The site considered here, on a C1q domain-containing protein from the fish group Percomorphaceae, poses a problem of mixed chemistry. Its strands and loops expose hydroxyls, amides and charged groups among a few nonpolar side chains. A binder has to cover the nonpolar patches while compensating the polar groups for the water they lose.

Target sequence: FNSNKVAFGASISIGDNIGPFNTHTTLVYKKVYVNTGSFNVGTGIFTAPVKGVYYFSFSGHNISSKPMGLQLMKNGQQMVTVYNHVAGRRHETATNGMTLQLEVGDQVYMRLFQNTWVFDNENDHSTFIGHLLFPL

The starting design is a three-helix minibinder of 67 residues: MKDIGGKIILKHAAEVVKNGSAEERAELAKRLERNLKFNEDNPGELPKEAREEMIEAYTESIKELKK

Predicted complex (target, then binder):
């Protein structure tokens, strides 16, 4: 068994904008490159199967005529953020990431900030990845 | 239960019930109670079906840990 082999990598991949919405919204990443079994593709939620130190990274792309706000979340607590303000009509990509210590059952997911938007298409501009670095 | 997160929690709780000390069972129960309360208090945070399945997993796991 390889219970310490934990990784996922996925993109939004739909050919359109997501948002803006009047509430914060959990993002769903339906195009999967890797999923060792801990990422729920239907909900966009990663659940830690082992206690350990994990790395997460995300990228978001949009047309900057509206803002983009992306938040890495852990059990409802905001961890790290990308927020791109309105900047004309340029197509912009922003990326952030963080190393997190997790307990078994901790949920990690991406939140789209209310009144912001994110874009993707088949070129996979907007992504979410995570993997175990080592168990504790 | 269809949600992988719920399955992970149920499996871990069962392992701690089977092999854990009283302290380990109590500690996990407290952690799951905090997560349960968060999900109950924040119905819009996660998709409805995922939230419902997670609440079910937390509730059952806490019950087993406290037997």
């Amino acid at each position: 068994f390889n219970s310490n082999k934990v990784a996922f990598g996925a993109s939004i991949s739909i050919g359109d904008n997501i948002g803006p919405f009047n509430t914060h919204t959990t993002l769903v990443y339906k195009k999967v490159y890797v999923n060792t079994g801990s990422f729920n593709v239907g909900t966009g939620i990663f659940t830690a199967p082992v206690k350990g130190v994990y790395y997460f990274s995300f990228s978001g792309h949009n047309i900057s005529s509206k803002p983009m706000g992306l938040q890495l979340m852990k059990n409802g607590q905001q961890m790290v953020t990308v927020y791109n303000h309105v900047a004309g009509r340029r197509h912009e990509t922003a990326t952030n990431g963080m190393t997190l210590q997790l307990e078994v059952g901790d949920q990690v997911y991406m939140r789209l900030f209310q009144n912001t938007w994110v874009f993707d298409n088949e070129n996979d501009h907007s992504t979410f990845i995570g993997h175990l670095l080592f168990p504790l | 239960m269809k949600d992988i997160g719920g399955k992970i929690i149920l499996k871990h709780a069962a392992e701690v019930v089977k092999n854990g000390s009283a302290e380990e069972r109590a500690e996990l129960a407290k952690r799951l109670e905090r997560n349960l309360k968060f999900n109950e208090d924040n119905p819009g945070e996660l998709p409805k079906e995922a939230r419902e399945e997670m609440i079910e997993a937390y509730t059952e796991s806490i019950k087993e840990l406290k037997k």

All structures and outcomes here are computed predictions, unconfirmed by experiment. Each step makes one or two substitutions in the baseline, the best binder so far, and is judged against it.

## Step 1: N35E

N35E, in helix 2, comes out behind in the prediction. The binder's Asn35 only grazes the target's Asn75, whereas the longer glutamate rests against it. The closer fit may be outweighed by the cost of placing a charge beside a neutral amide.

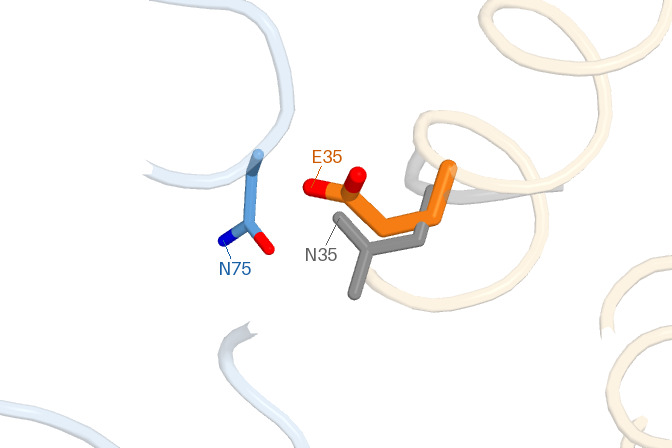
N35E near target Asn75, with the old side chain in gray, the new one in orange and target residues in blue. The close-ups each come from a single predicted structure, whose polar contacts are dashed; the text counts only contacts that most of the models share.

## Step 2: H12L

H12L, in helix 1, is predicted to be very harmful. The binder's His12 lies against the target's Val104, so leucine might seem a natural partner. However, the variant cannot be placed reliably on the target, leaving no contacts to explain the loss.

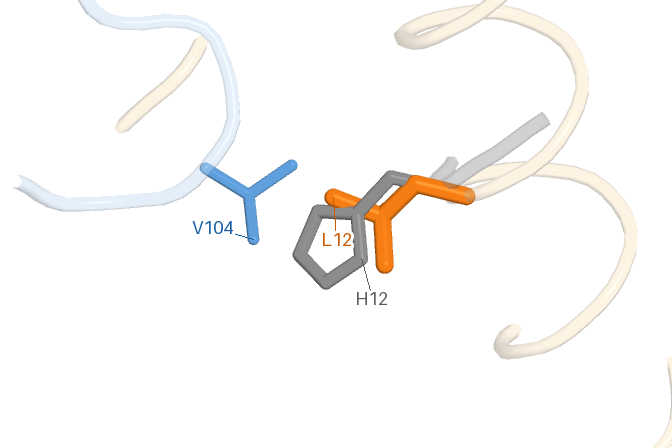
H12L beside target Val104.

## Step 3: M54K

With M54K, in helix 3, the design falls far behind. Methionine leans on the target's Gln107, while lysine leaves it and merely brushes the target's Asn40 and Thr43. A neutral contact is apparently traded for a charge with no acidic partner.

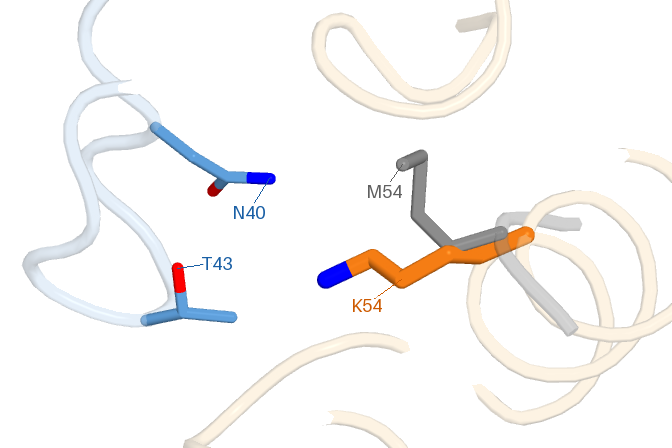
M54K with target Asn40 and Thr43, the old binder superimposed on the new pose.

## Step 4: N39D

The prediction puts N39D, in helix 2, far behind the baseline. The binder's Asn39 just reaches the target's Gln107, and with aspartate no dependable arrangement of the complex emerges. Since the two side chains are nearly the same shape, the new charge or the lost hydrogen-bond donor is the likely cause.

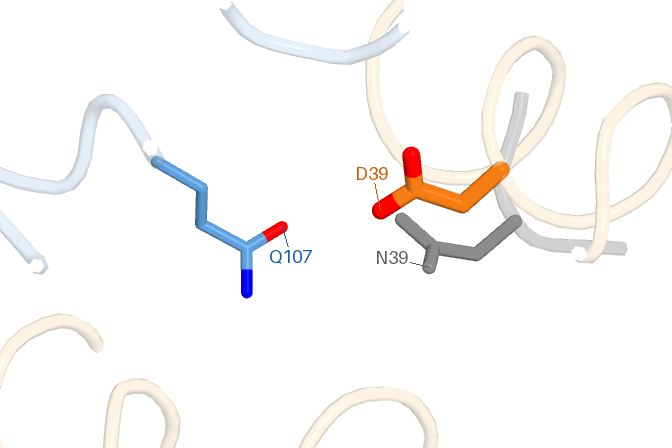
N39D near target Gln107, the variant superimposed on the earlier design's pose.

## Step 5: E45Q

E45Q, in the loop between helices 2 and 3, is predicted to do great harm. The binder's Glu45 forms a salt bridge with the target's Arg111, lies against and hydrogen-bonds to its Tyr109, and bonds through the backbone to its Thr26. With glutamine, the binder's position becomes uncertain. Glutamine keeps the shape but removes the charge, which suggests that the salt bridge is an anchor.

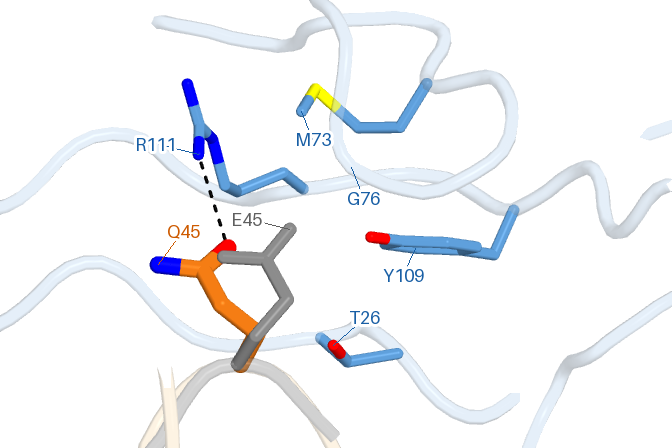
E45Q among target residues including Thr26, Tyr109 and Arg111.

## Step 6: E45Y

E45Y, at the same loop position, also comes out far behind. Tyrosine keeps the backbone bond to the target's Thr26, touches its Ile45 and Tyr109, and hydrogen-bonds to its Gln107. But the salt bridge and the bond to Tyr109 disappear, and the binder's Leu46, Ala50 and Met54 lose contacts. Both replacements of this glutamate point to a need for the carboxylate.

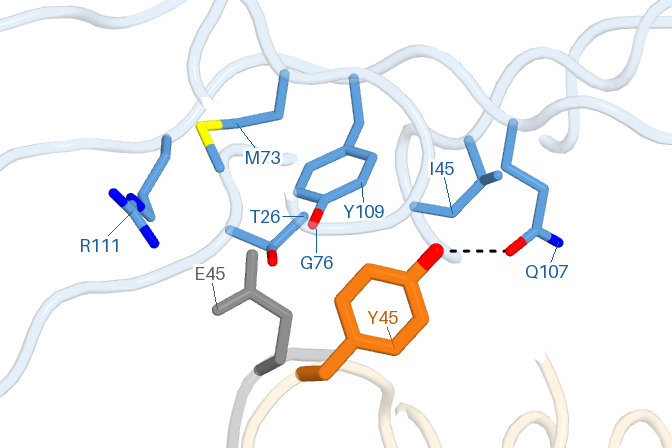
E45Y among target residues including Thr26, Ile45, Gln107, Tyr109 and Arg111.

## Step 7: N35Q

N35Q, in helix 2, comes out ahead and enters the baseline. One extra methylene lets the side chain settle against the target's Asn75, which asparagine hardly reaches. Glutamate makes the same contact yet falls behind, so the benefit seems to require both length and a neutral group, here an amide that can donate as well as accept hydrogen bonds.

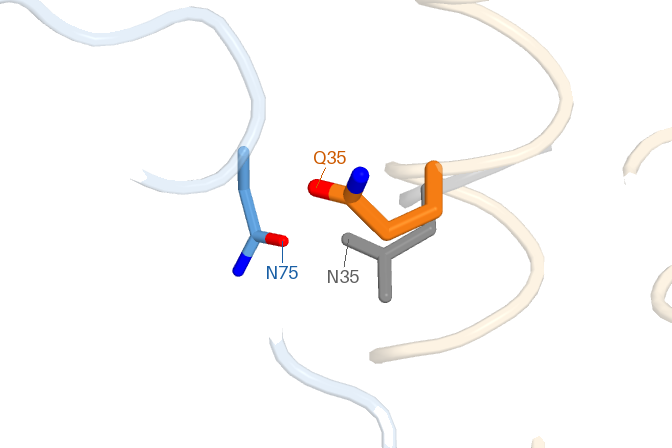
N35Q beside target Asn75.

## Step 8: M54R

M54R, in helix 3, is predicted to be strongly harmful. In this baseline methionine only skims the target's Gln107, whereas arginine presses against it and hydrogen-bonds to both it and the target's Thr47. Meanwhile the binder's Ile4 and Ile8 lose the target's Phe1. Taken with the lysine result, this suggests that positive charge suits the position poorly, even when it brings new bonds.

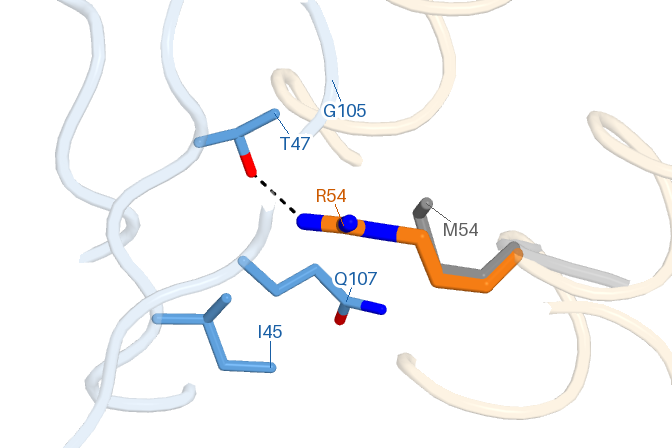
M54R with target Ile45, Thr47, Gly105 and Gln107.

## Step 9: L46T

L46T, in the loop after helix 2, leaves the design behind in the prediction. Leucine covers the target's Ile45 and Tyr109, but the smaller, more polar threonine reaches only Ile45. The binder's Glu45 also sits less closely on Tyr109. Poorer coverage of this nonpolar patch probably outweighs the hydrogen bonds gained elsewhere.

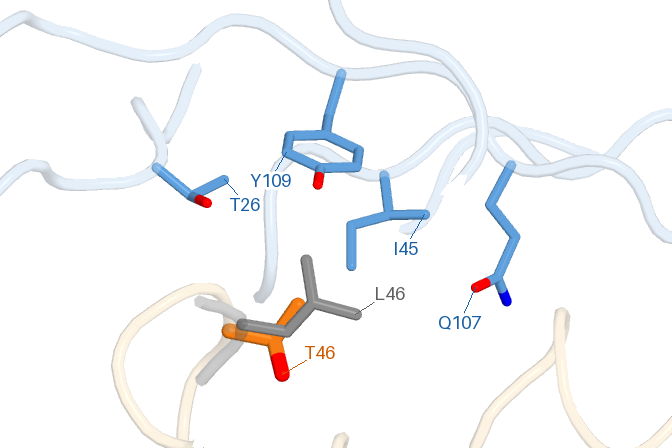
L46T with target Thr26, Ile45, Gln107 and Tyr109.

## Step 10: L46F

L46F is predicted to be helpful and joins N35Q in the baseline. Like leucine, phenylalanine spans the target's Ile45 and Tyr109. The binder's Gln35 and Tyr58 gain hydrogen bonds to the target's Asn75 and Gln107, respectively, while helix 1 loses the target's Phe1. Those same shifts accompany threonine, so the advantage more plausibly comes from the broad aromatic ring covering the patch.

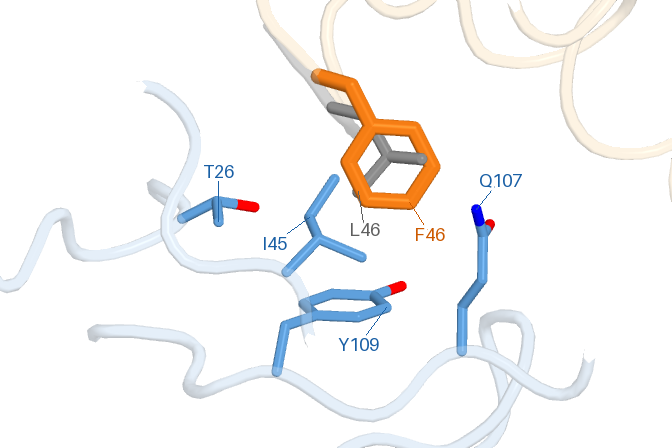
L46F with target Thr26, Ile45, Gln107 and Tyr109.

## Step 11: D3S

D3S, in the loop before helix 1, comes out behind. Aspartate hydrogen-bonds to the target's Asn40, while serine makes only glancing contact, presumably because it is too short. The binder's Met54 also loses its contact with the target's Gln107.

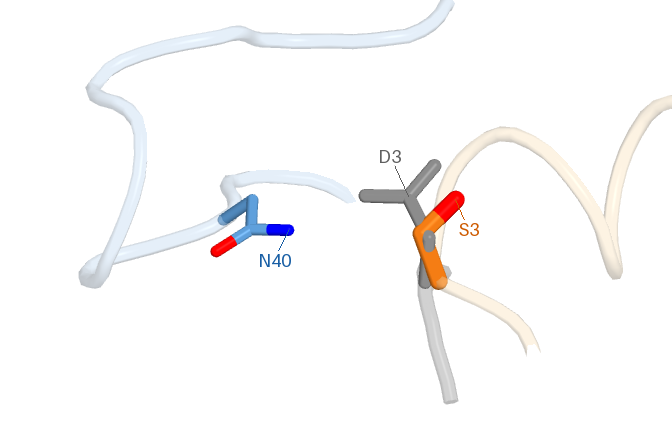
D3S beside target Asn40.

## Step 12: R31H

Considerable harm is predicted for R31H, in helix 2. Arginine lies along the target's Glu103, hydrogen-bonds to the backbone of its Val104 and forms a salt bridge with its Asp106. Histidine still touches Glu103 and hydrogen-bonds to Asp106, but loses the backbone bond and the salt bridge. A shorter, mostly neutral ring appears to be a poor match for this acidic stretch.

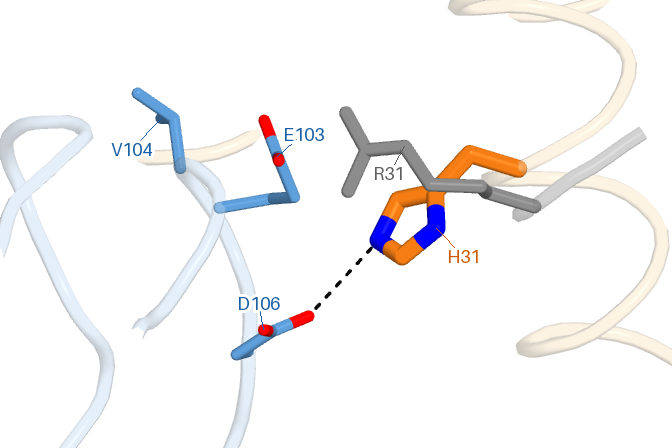
R31H facing target Glu103, Val104 and Asp106.

## Step 13: G6A and N39Y

G6A in helix 1 and N39Y in helix 2 together come out ahead, and both are carried forward. Binder position 6 has no persistent target contact before or after, although alanine generally favors a helix more than glycine does. Tyr39 reaches far enough to hydrogen-bond to the target's Gln107, where this baseline's asparagine makes no lasting contact.

Elsewhere, the binder's Ile9 meets the target's Gly105 and its Phe46 meets the target's Thr26, while its Ile8, Gln35 and Met54 give up interactions. The new bond is an attractive explanation, but this step cannot divide the credit between the substitutions.

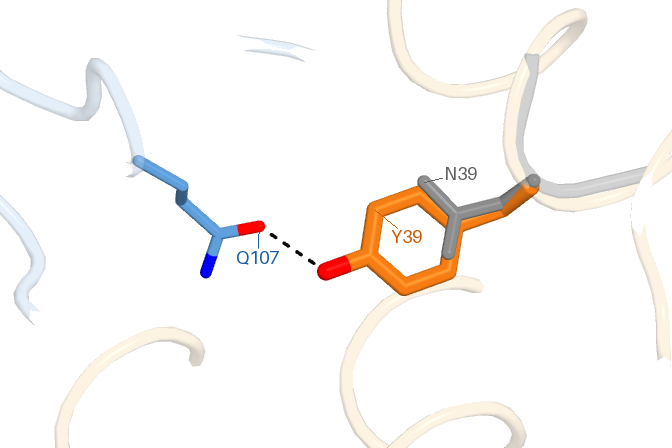
N39Y beside target Gln107.

## Step 14: R31G and Y39A

Combining R31G and Y39A, both in helix 2, is predicted to be very harmful. Neither small residue keeps a hold on the target, so the old side chains' interactions with its Glu103, Val104 and Gln107 vanish. New hydrogen bonds from the binder's Gln35 do not make up for this. Either truncation could be responsible, and glycine may also weaken the helix.

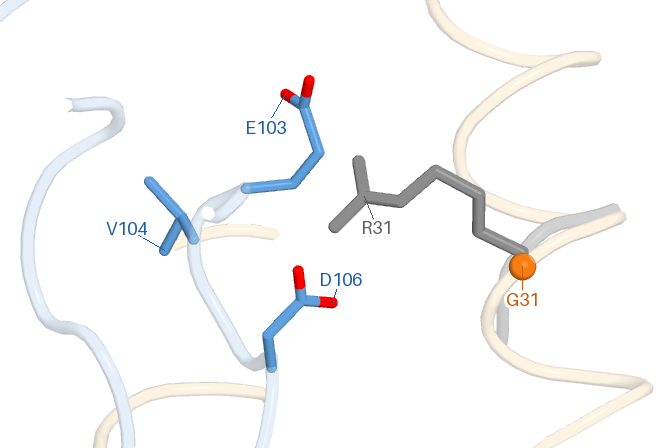
R31G facing target Glu103, Val104 and Asp106.

## Step 15: I9L

I9L, in helix 1, falls behind in the prediction. Isoleucine fits against the target's Gly105, but leucine finds no stable contact, and the binder's Phe46 loses the target's Thr26. The two side chains are isomers, so the position of the branch probably governs the fit against the backbone that glycine leaves exposed.

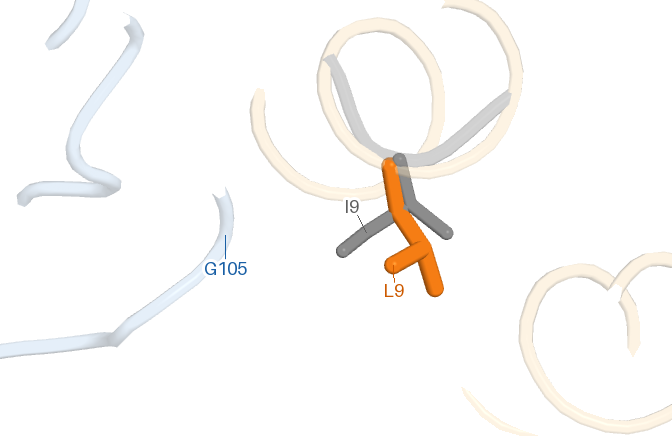
I9L beside target Gly105.

## Step 16: D3N and Y39F

D3N near the amino terminus and Y39F in helix 2 put the design far behind. Asparagine only brushes the target's Asn40, and phenylalanine rests on the target's Gln107 without bonding to it. Each substitution roughly preserves shape while removing a hydrogen bond, and their shares of the loss cannot be separated here.

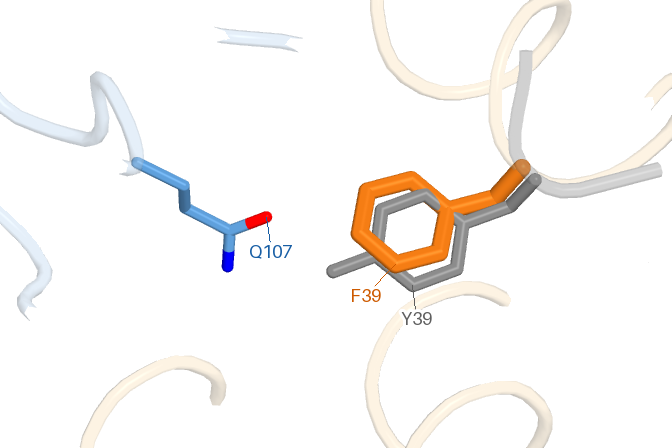
Y39F, from the paired substitution, beside target Gln107.

## Step 17: G5T

G5T, in helix 1, is predicted to be highly harmful. Glycine lies at the edge of contact with the target's Thr47 and Gln107, and threonine touches and hydrogen-bonds to both. These gains do not explain the outcome. One possibility is that a branched side chain crowds a place where the helix approaches the target closely.

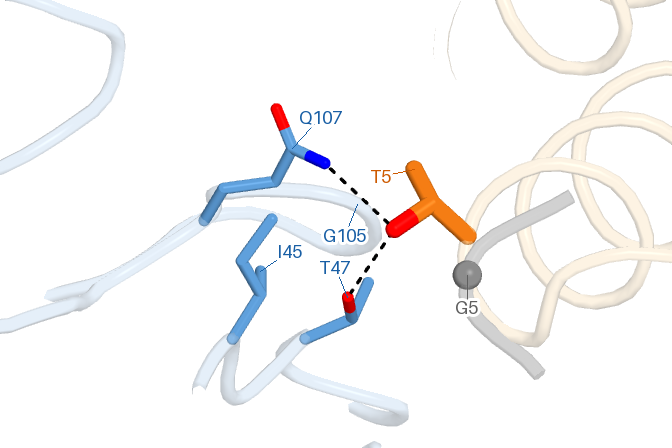
G5T with target Ile45, Thr47, Gly105 and Gln107.

## Step 18: Y39F

Y39F alone comes out far behind. Without the hydroxyl, the ring loses its hydrogen bond to the target's Gln107 and scarcely reaches that residue, while the binder's Ile9 parts from the target's Gly105. Because only the hydroxyl is removed, this is the clearest evidence that it matters in this baseline.

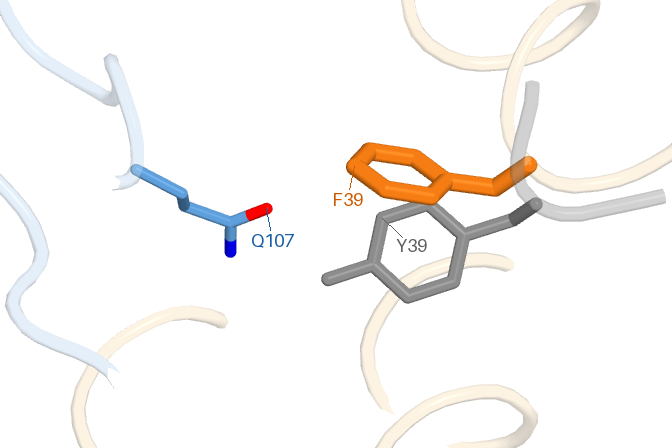
Y39F beside target Gln107.

## Step 19: Q35Y and Y39V

Q35Y with Y39V, both in helix 2, is predicted to be harmless, finishing about level, so the baseline stays. Valine gives up the bond to the target's Gln107. The binder's Tyr35 keeps contact with the target's Asn75, adds its Gly105, and hydrogen-bonds to both the backbone and side chain of its Asp106. The binder's Arg31 also gains a salt bridge with the target's Glu103. These gains may offset the loss at position 39, though neither substitution is tested alone.

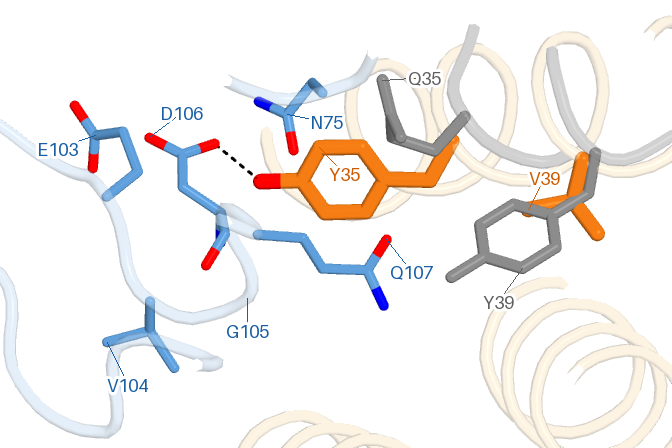
Q35Y and Y39V with target Asn75 and the stretch from Glu103 to Gln107.

## The final design and what the target wants

The best design overall carries G6A, N35Q, N39Y and L46F: MKDIGAKIILKHAAEVVKNGSAEERAELAKRLERQLKFYEDNPGEFPKEAREEMIEAYTESIKELKK

It comes out far ahead of the starting design, and its interface is predicted with confidence.

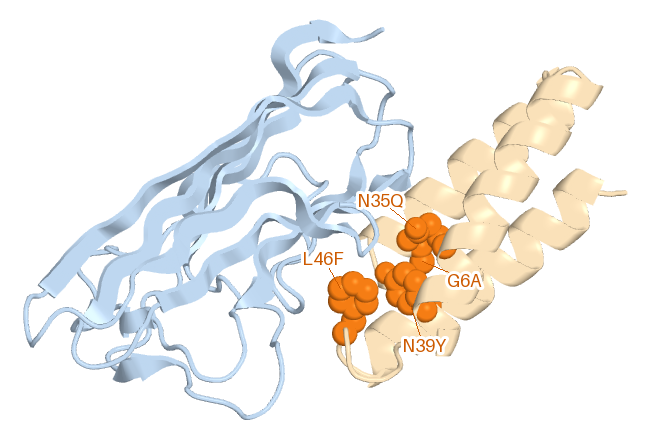
The final complex, with the target in pale blue, the binder in pale orange and side chains that differ from the start as orange spheres.

The predictions favor complementary charges at two binder positions: glutamate at 45, facing the target's Arg111 and Tyr109, and arginine at 31, along its acidic Glu103 to Asp106 stretch. They also favor a large nonpolar ring at 46 over the target's Ile45 and Tyr109. On helix 2, long neutral polar side chains fare best: glutamine at 35 against the target's Asn75, and tyrosine at 39 with its hydroxyl reaching the target's Gln107. Tyrosine at 35 with valine at 39 is a comparable alternative.

Toward the binder's amino terminus, the preference is for aspartate at 3 bonding to the target's Asn40, glycine at 5, isoleucine at 9 against the target's Gly105, and histidine at 12 against its Val104. The binder's Ile4, Ile8, Phe38 and Pro47 add nonpolar contact, although no step tests them.

The predictions disfavor negative charge at binder positions 35 and 39, positive charge at 54, and shortening the side chains at 3, 31 and 46. Extra hydrogen bonds alone are a poor guide, since threonine at 5 and arginine at 54 both add them and still come out far behind.